Mutating a minibinder against PTS glucose transporter subunit IIA

The target, PTS glucose transporter subunit IIA from Verrucomicrobiota (possibly a single domain of it): MVEEDMLVSDLLSPEQIKLELTSTTRLEAIYEVALLLEHHPCVVELQSFYQAVVARERLQSTYVGEGVAFPHARTDFVKDMVIAVGRSSQGIYFGDAERKVSLIFLLGTPKRLTSHYLALVGGLARLVKDTTVRTQLIQAPTAERFIAVLEEAEKRI

The starting binder, 63 residues long: NEEAKKEIKKVIKSFESFDEWVKEILENSGLSEEELKELIALYRFFLAVVREVLEDIIEELEE

In silico complex, binder last:
């Protein structure tokens, strides 16, 4: 049921989405997205969370194709799973000249939430691999519509 | 440990579900070389997350 399969849309509110990022480099863009969580009740310490995400990204890029990246950290600097989203029409350089990212899904989880996090990541990966869903996310005119696209897609799977 | 066993079973189920999904994409072939590269990148990303989750479970048991 819903408790065992946490939905991405259930973890988002409009203030956790920025529809036009101004940064063009990987670490700046991740920080710009992380700032959306500055006042989130589950974020213990934003700068420490951000540094954990940077450390993970440096081990292995979280670019997953189709202009999408999942910068993330498993860290107790968050009390529960958190998501923030950034979108860029100009594109964000994620290391290679060929890897321009238009959608960043920043993910945080405390170390104790192991299987829920994996289910969330797997579900999100399937959603963004769907060309129709990805196009709707790119074209969403508001954060509320962005969330609705995710919610509608999650109900069909 | 009962809690760890439950978590491992959930990890296996999530991996099997994701692996079946990737298999279905491959069986409905017509993927360009670029699309295949991106699918491989996604699969490798998911495997990295599986490893990270398993490492956390092992760490919890060693307490």

Two binder helices lie against a site where the target's Val64, Phe70, Leu118, Val121 and Ala125 form a nonpolar surface, bordered by Arg56, Glu66, Arg74, Arg126 and Lys129. All structures and binding effects here come from computation, not experiment. Each round mutates the incumbent, the best design so far, and is judged against it.

Round 1. Binder Glu52, in helix 2, forms a salt bridge with target Arg56, lies against Arg74 and hydrogen-bonds to His72. Does the Glu52→Asp variant lose predicted affinity? Prediction: No, affinity is about preserved, and the incumbent stays. Asp keeps the salt bridge but gives up the other contacts, while binder Val49 and Val50 slip off target Leu118. The retained charge may be what matters most.

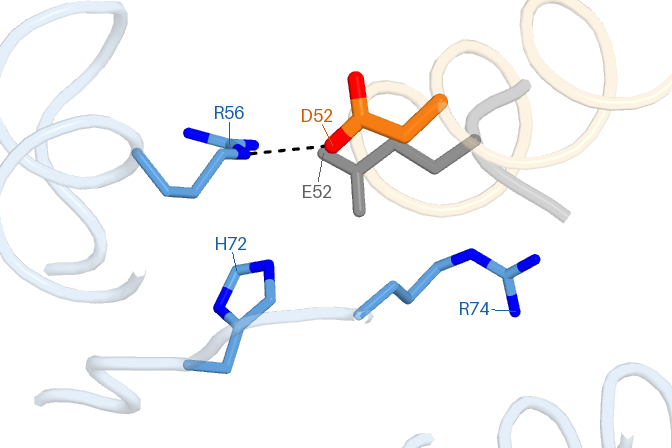
Glu52→Asp near Arg56, His72 and Arg74, with the old side chain gray, the new one orange and target residues blue. The close-ups each come from a single predicted structure, whose polar contacts are dashed; a bond that most other predictions lack is treated as absent in the text.

Round 2. Binder Leu42, in helix 2, rests on target Val64, Ala125 and Lys129. With Leu42→Glu, would the modelled binder hold on more firmly? Prediction: No, less firmly. No reliable bound structure emerges. Burying a carboxylate against Val64 and Ala125 probably costs more than nearby Lys129 can repay.

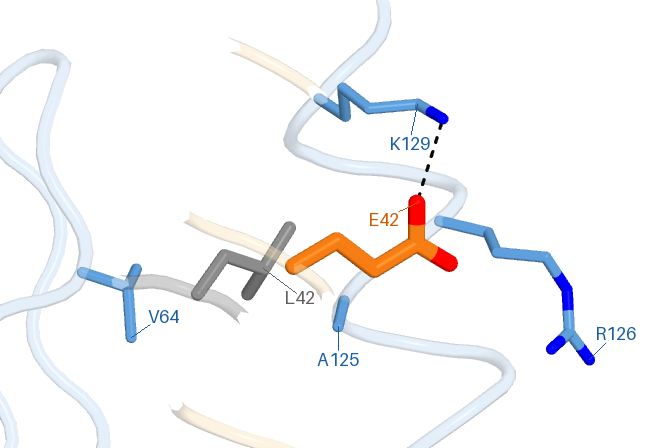
Leu42→Glu with target Val64, Ala125, Arg126 and Lys129.

Round 3. A colleague expects Leu42→Phe, at that same contact with Val64, Ala125 and Lys129, to weaken binding. Do the predictions agree? Prediction: No, binding is comparable, so Leu stays. Phe keeps those partners and adds target Val128, while binder Phe18 and Ala41 settle against the target. The position appears to need nonpolar character, with little reward for extra size.

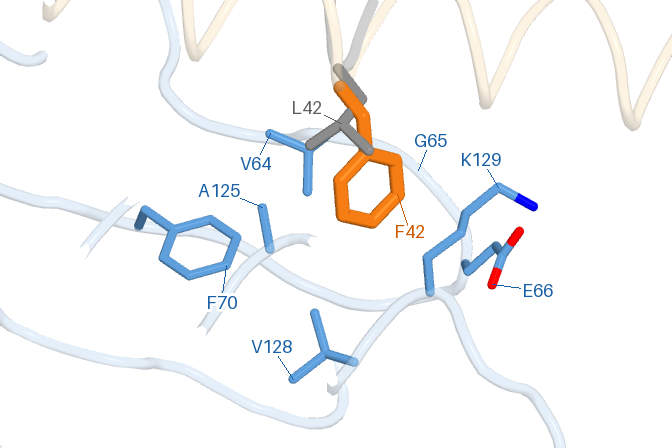
Leu42→Phe with target Val64, Phe70, Ala125, Val128 and Lys129.

Round 4. Binder Val11, in helix 1, leans on target Leu118. Is computed binding gained or reduced with Val11→Gln? Prediction: Reduced. The variant's placement is uncertain, but a longer, polar side chain plausibly makes a poor partner for leucine.

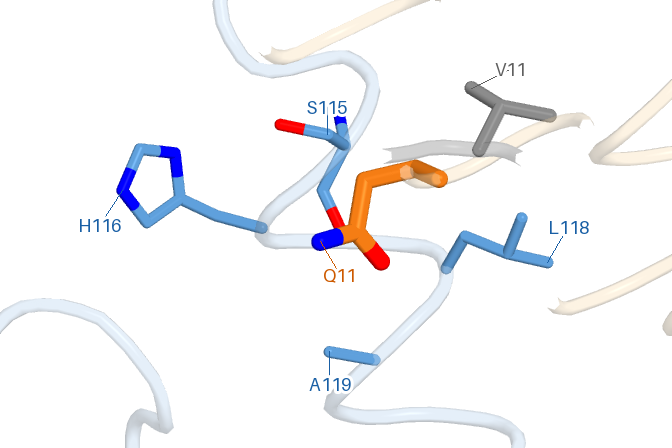
Val11→Gln laid onto the earlier design's pose, near target Ser115 and Leu118.

Round 5. Binder Glu52 still engages target Arg56, His72 and Arg74. Is Glu52→Thr a predicted gain, a loss or neutral? Prediction: Loss, with no dependable pose to inspect. Since Asp is tolerated and Thr is not, a negative charge facing the arginines seems important, although threonine's poorer fit in helices may contribute.

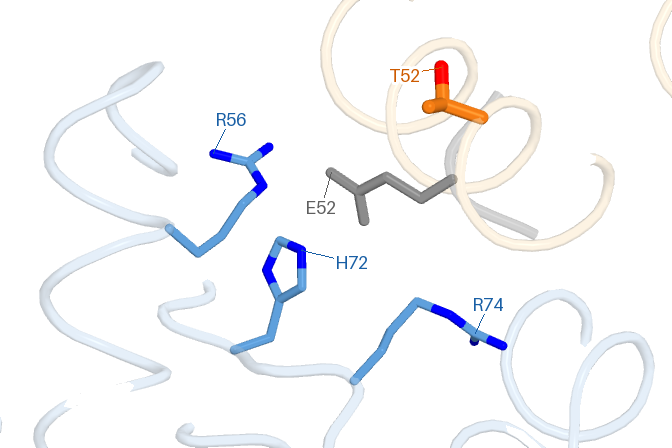
Glu52→Thr laid onto the earlier design's pose, near target Arg56, His72 and Arg74.

Round 6. Binder Phe18, in helix 1, only grazes target Gly122, Ala125 and Arg126. Does the Phe18→Val variant lose predicted affinity? Prediction: Yes, affinity is lost, and the bound arrangement is unresolved. Such light contacts hardly explain this; the ring may help support the binder's own helices.

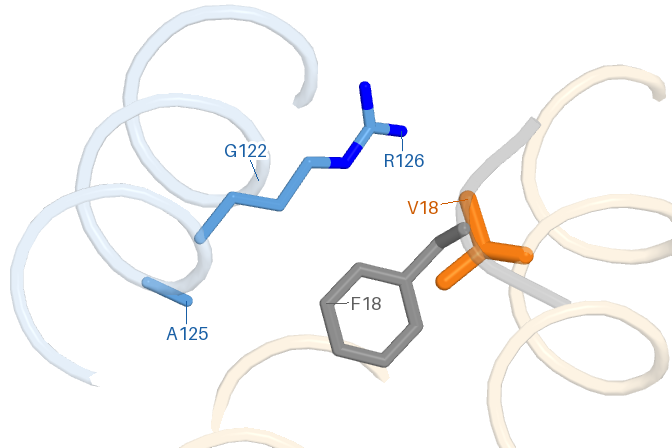
Phe18→Val laid onto the earlier design's pose, near target Gly122, Ala125 and Arg126.

Round 7. Binder Val53, in helix 2, touches target Thr114. Would Val53→Phe give a firmer modelled hold? Prediction: No, a weaker one. The complex cannot be modelled with confidence, so crowding by the much larger ring is only a possible explanation.

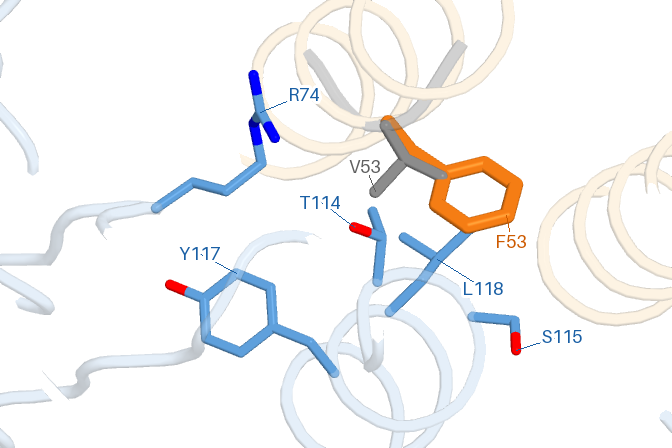
Val53→Phe with target Arg74, Thr114, Tyr117 and Leu118.

Round 8. Binder Leu39, in helix 2, just brushes target Lys129. Is a colleague right to expect poorer binding from Leu39→Met? Prediction: Yes, binding is poorer, and no trustworthy pose results. The faint original contact offers no clear reason, though flexible Met might support the binder's fold less well.

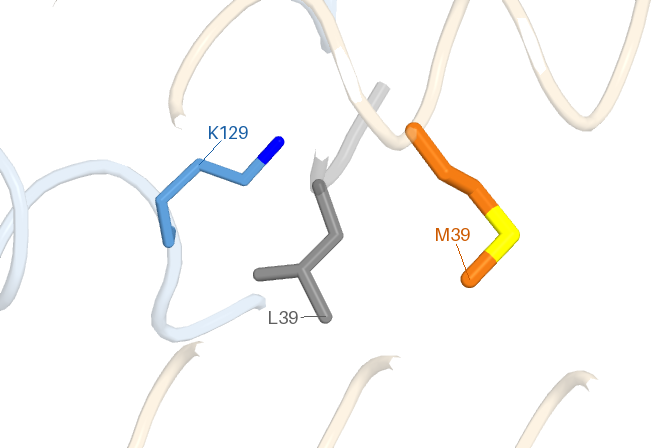
Leu39→Met beside target Lys129.

Round 9. Binder Lys10, in helix 1, lies against target Ser115. Is computed binding gained or reduced with Lys10→His? Prediction: Neither; it is essentially unchanged, and Lys stays. His touches Ser115 and also target His116, but binder Glu7 loses its hydrogen bond to Ser115 and binder Asp56 no longer nestles against Arg74. These changes may offset one another.

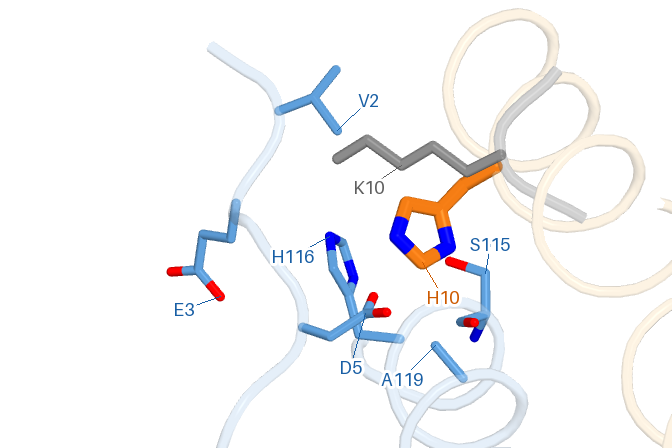
Lys10→His with target Ser115, His116 and Ala119.

Round 10. Binder Phe18 again skims target Gly122, Ala125 and Arg126. Label Phe18→Ala as a predicted gain, loss or neutral change. Prediction: Loss. As with Val, the docking is uncertain. Both smaller replacements fare worse, suggesting that bulk here matters more than the sparse target contacts imply.

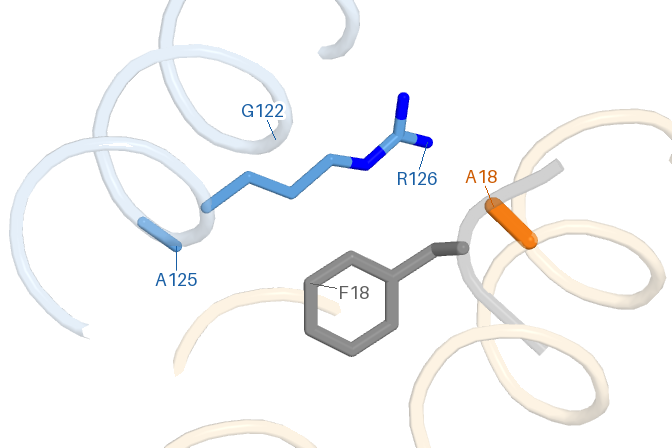
Phe18→Ala laid onto the earlier design's pose, near target Gly122, Ala125 and Arg126.

Round 11. Binder Glu38, in helix 2, touches target Gly65 and sits close to the like-charged Glu66. Does the Glu38→Phe variant lose predicted affinity? Prediction: No, it gains affinity and becomes the incumbent. The ring contacts target Val64, Gly65, Glu66, Val128, Lys129 and Arg134, and binder Ala41 now meets Val64. Relief of repulsion and new nonpolar packing probably both help, though this mutation cannot separate them.

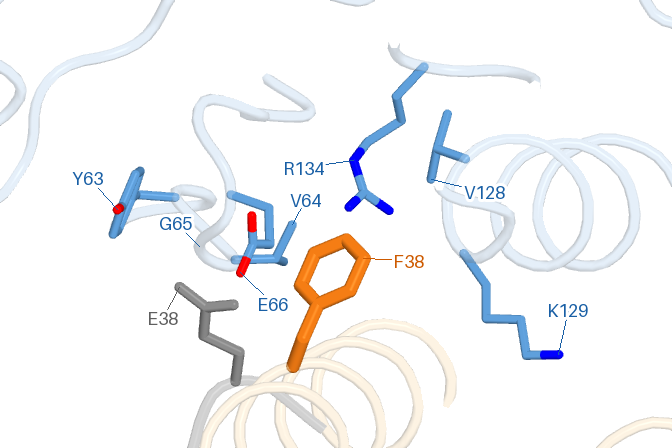
Glu38→Phe with target Val64, Gly65, Glu66, Val128, Lys129 and Arg134.

Round 12. In the incumbent carrying Phe38, binder Ala41 of helix 2 rests on target Val64. With Ala41→Val, would the modelled binder hold on more firmly? Prediction: Yes, far more firmly, and Val41 is carried forward. Its partner is still Val64, and binder Leu42 loses a contact with target Phe70. No new partner explains so large a gain; the added methyl groups may simply fill the space against Val64 better.

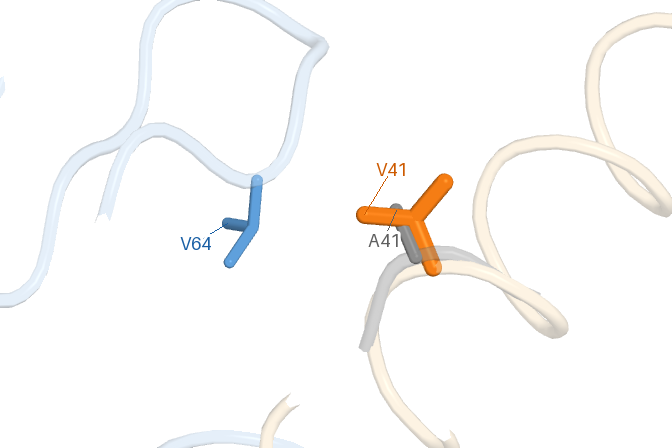
Ala41→Val beside target Val64.

Round 13. Binder Val53 now sits against target Arg74, Thr114 and Leu118. A colleague thinks Val53→Ile will bind more poorly. Do the predictions agree? Prediction: Yes, your colleague is right. Ile keeps the same partners, but binder Ser17 loses its hydrogen bond to target Arg126 and Phe38 leaves Arg134. Together with the Phe result, this suggests a tight spot where extra bulk shifts the binder.

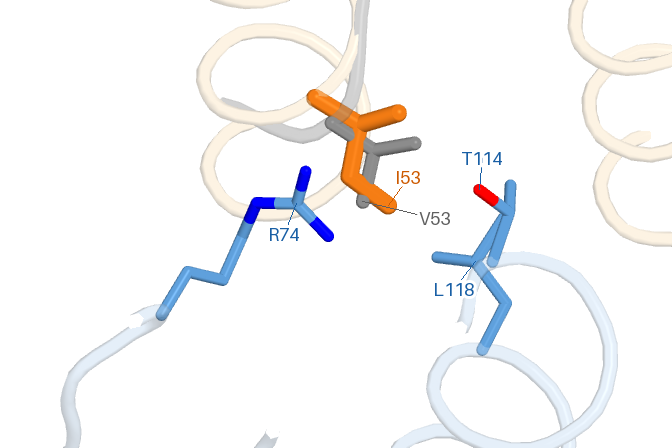
Val53→Ile with target Arg74, Thr114 and Leu118.

Round 14. Binder Val11 remains in contact with target Leu118. Is computed binding gained or reduced with Val11→Thr? Prediction: Reduced. Thr still reaches Leu118, while Phe38 loses touch with target Arg134. Because Thr nearly matches Val in shape, polarity is the likely drawback, as it may be for Gln.

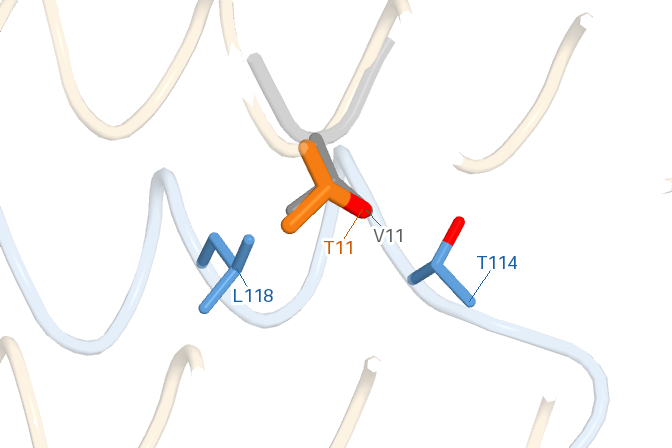
Val11→Thr with target Thr114 and Leu118.

Round 15. Binder Trp21, in helix 1, lies against target Arg126 and Lys129. Is Trp21→Leu a predicted gain, a loss or neutral? Prediction: A large loss. Leu keeps Lys129 but misses Arg126, and binder Val49 leaves target Leu118. New contacts, including a salt bridge from binder Glu24 to Lys129, do not compensate. The broad indole probably offers these long cationic side chains packing and cation–π attraction that leucine cannot match.

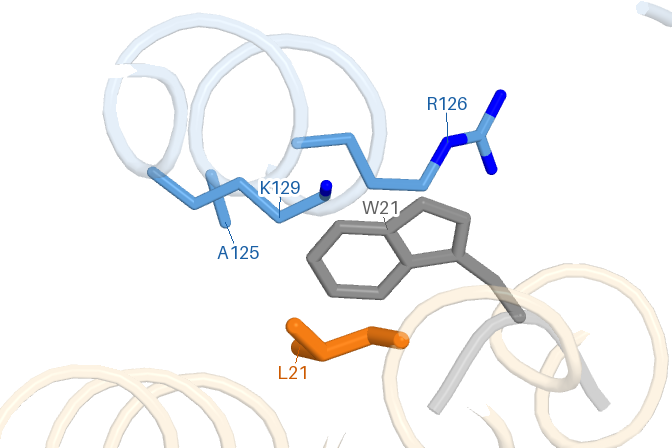
Trp21→Leu with target Ala125, Arg126 and Lys129.

Round 16. Binder Ser29, in the loop between the helices, makes no lasting contact with the target. Does the Ser29→Glu variant lose predicted affinity? Prediction: No, it gains affinity and takes over as the incumbent. Glu29 forms a salt bridge with target Lys129. At the rim, a carboxylate can presumably pair with the lysine while staying hydrated, unlike one at position 42.

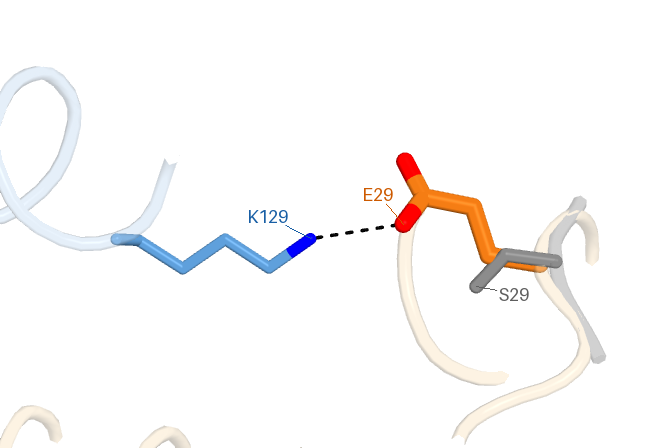
Ser29→Glu beside target Lys129.

Round 17. Binder Phe46, in helix 2, covers target Leu118 and Gly122. Would Phe46→Tyr give a firmer modelled hold? Prediction: No, about as firm as before, so Phe stays. Tyr keeps both contacts, while binder Lys10 drifts off target Ser115. The shared ring seems to do the work, with the hydroxyl adding no evident benefit.

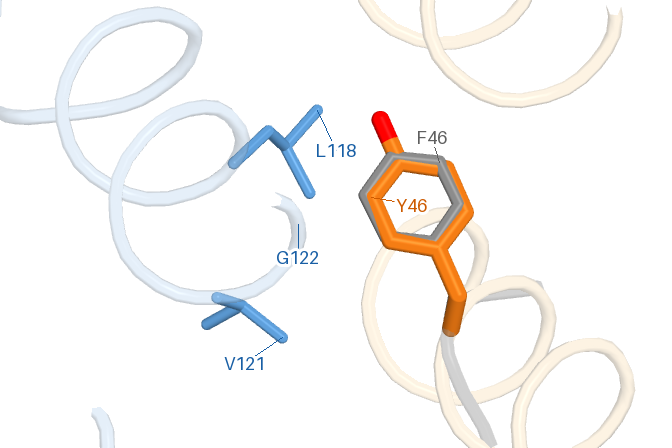
Phe46→Tyr with target Leu118, Val121 and Gly122.

The best design overall combines Glu38→Phe, Ala41→Val and Ser29→Glu. It is predicted to bind far better than the starting binder, with a confidently modelled interface.

Its sequence: NEEAKKEIKKVIKSFESFDEWVKEILENEGLSEEELKFLIVLYRFFLAVVREVLEDIIEELEE

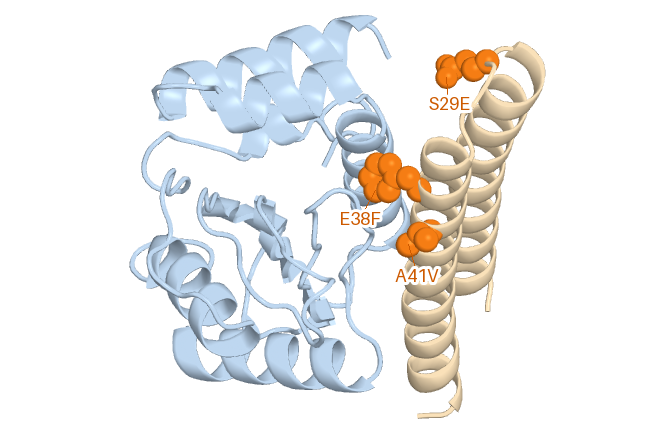
The final complex, with the target pale blue, the binder pale orange and side chains that differ from the start as orange spheres.

The predictions favor a closely fitted nonpolar center on this target. Around target Val64, that means Phe at binder position 38, Val at 41 and Leu or Phe at 42. Around target Leu118, it means Val at 11 and 53, with Phe or Tyr at 46. Binder Phe45 and Val49 also sit in this center, though neither is varied here.

Toward the rim, the predictions favor Trp21 against target Arg126 and Lys129, Glu29 paired with Lys129, and Glu or Asp at 52 facing Arg56. Binder Phe18 and Leu39 are best retained despite their light initial contacts.

They disfavor polar side chains at 11, a charge at 42, smaller residues at 18 or 21, larger ones at 53, loss of the acid at 52, and an acid at 38 beside target Glu66.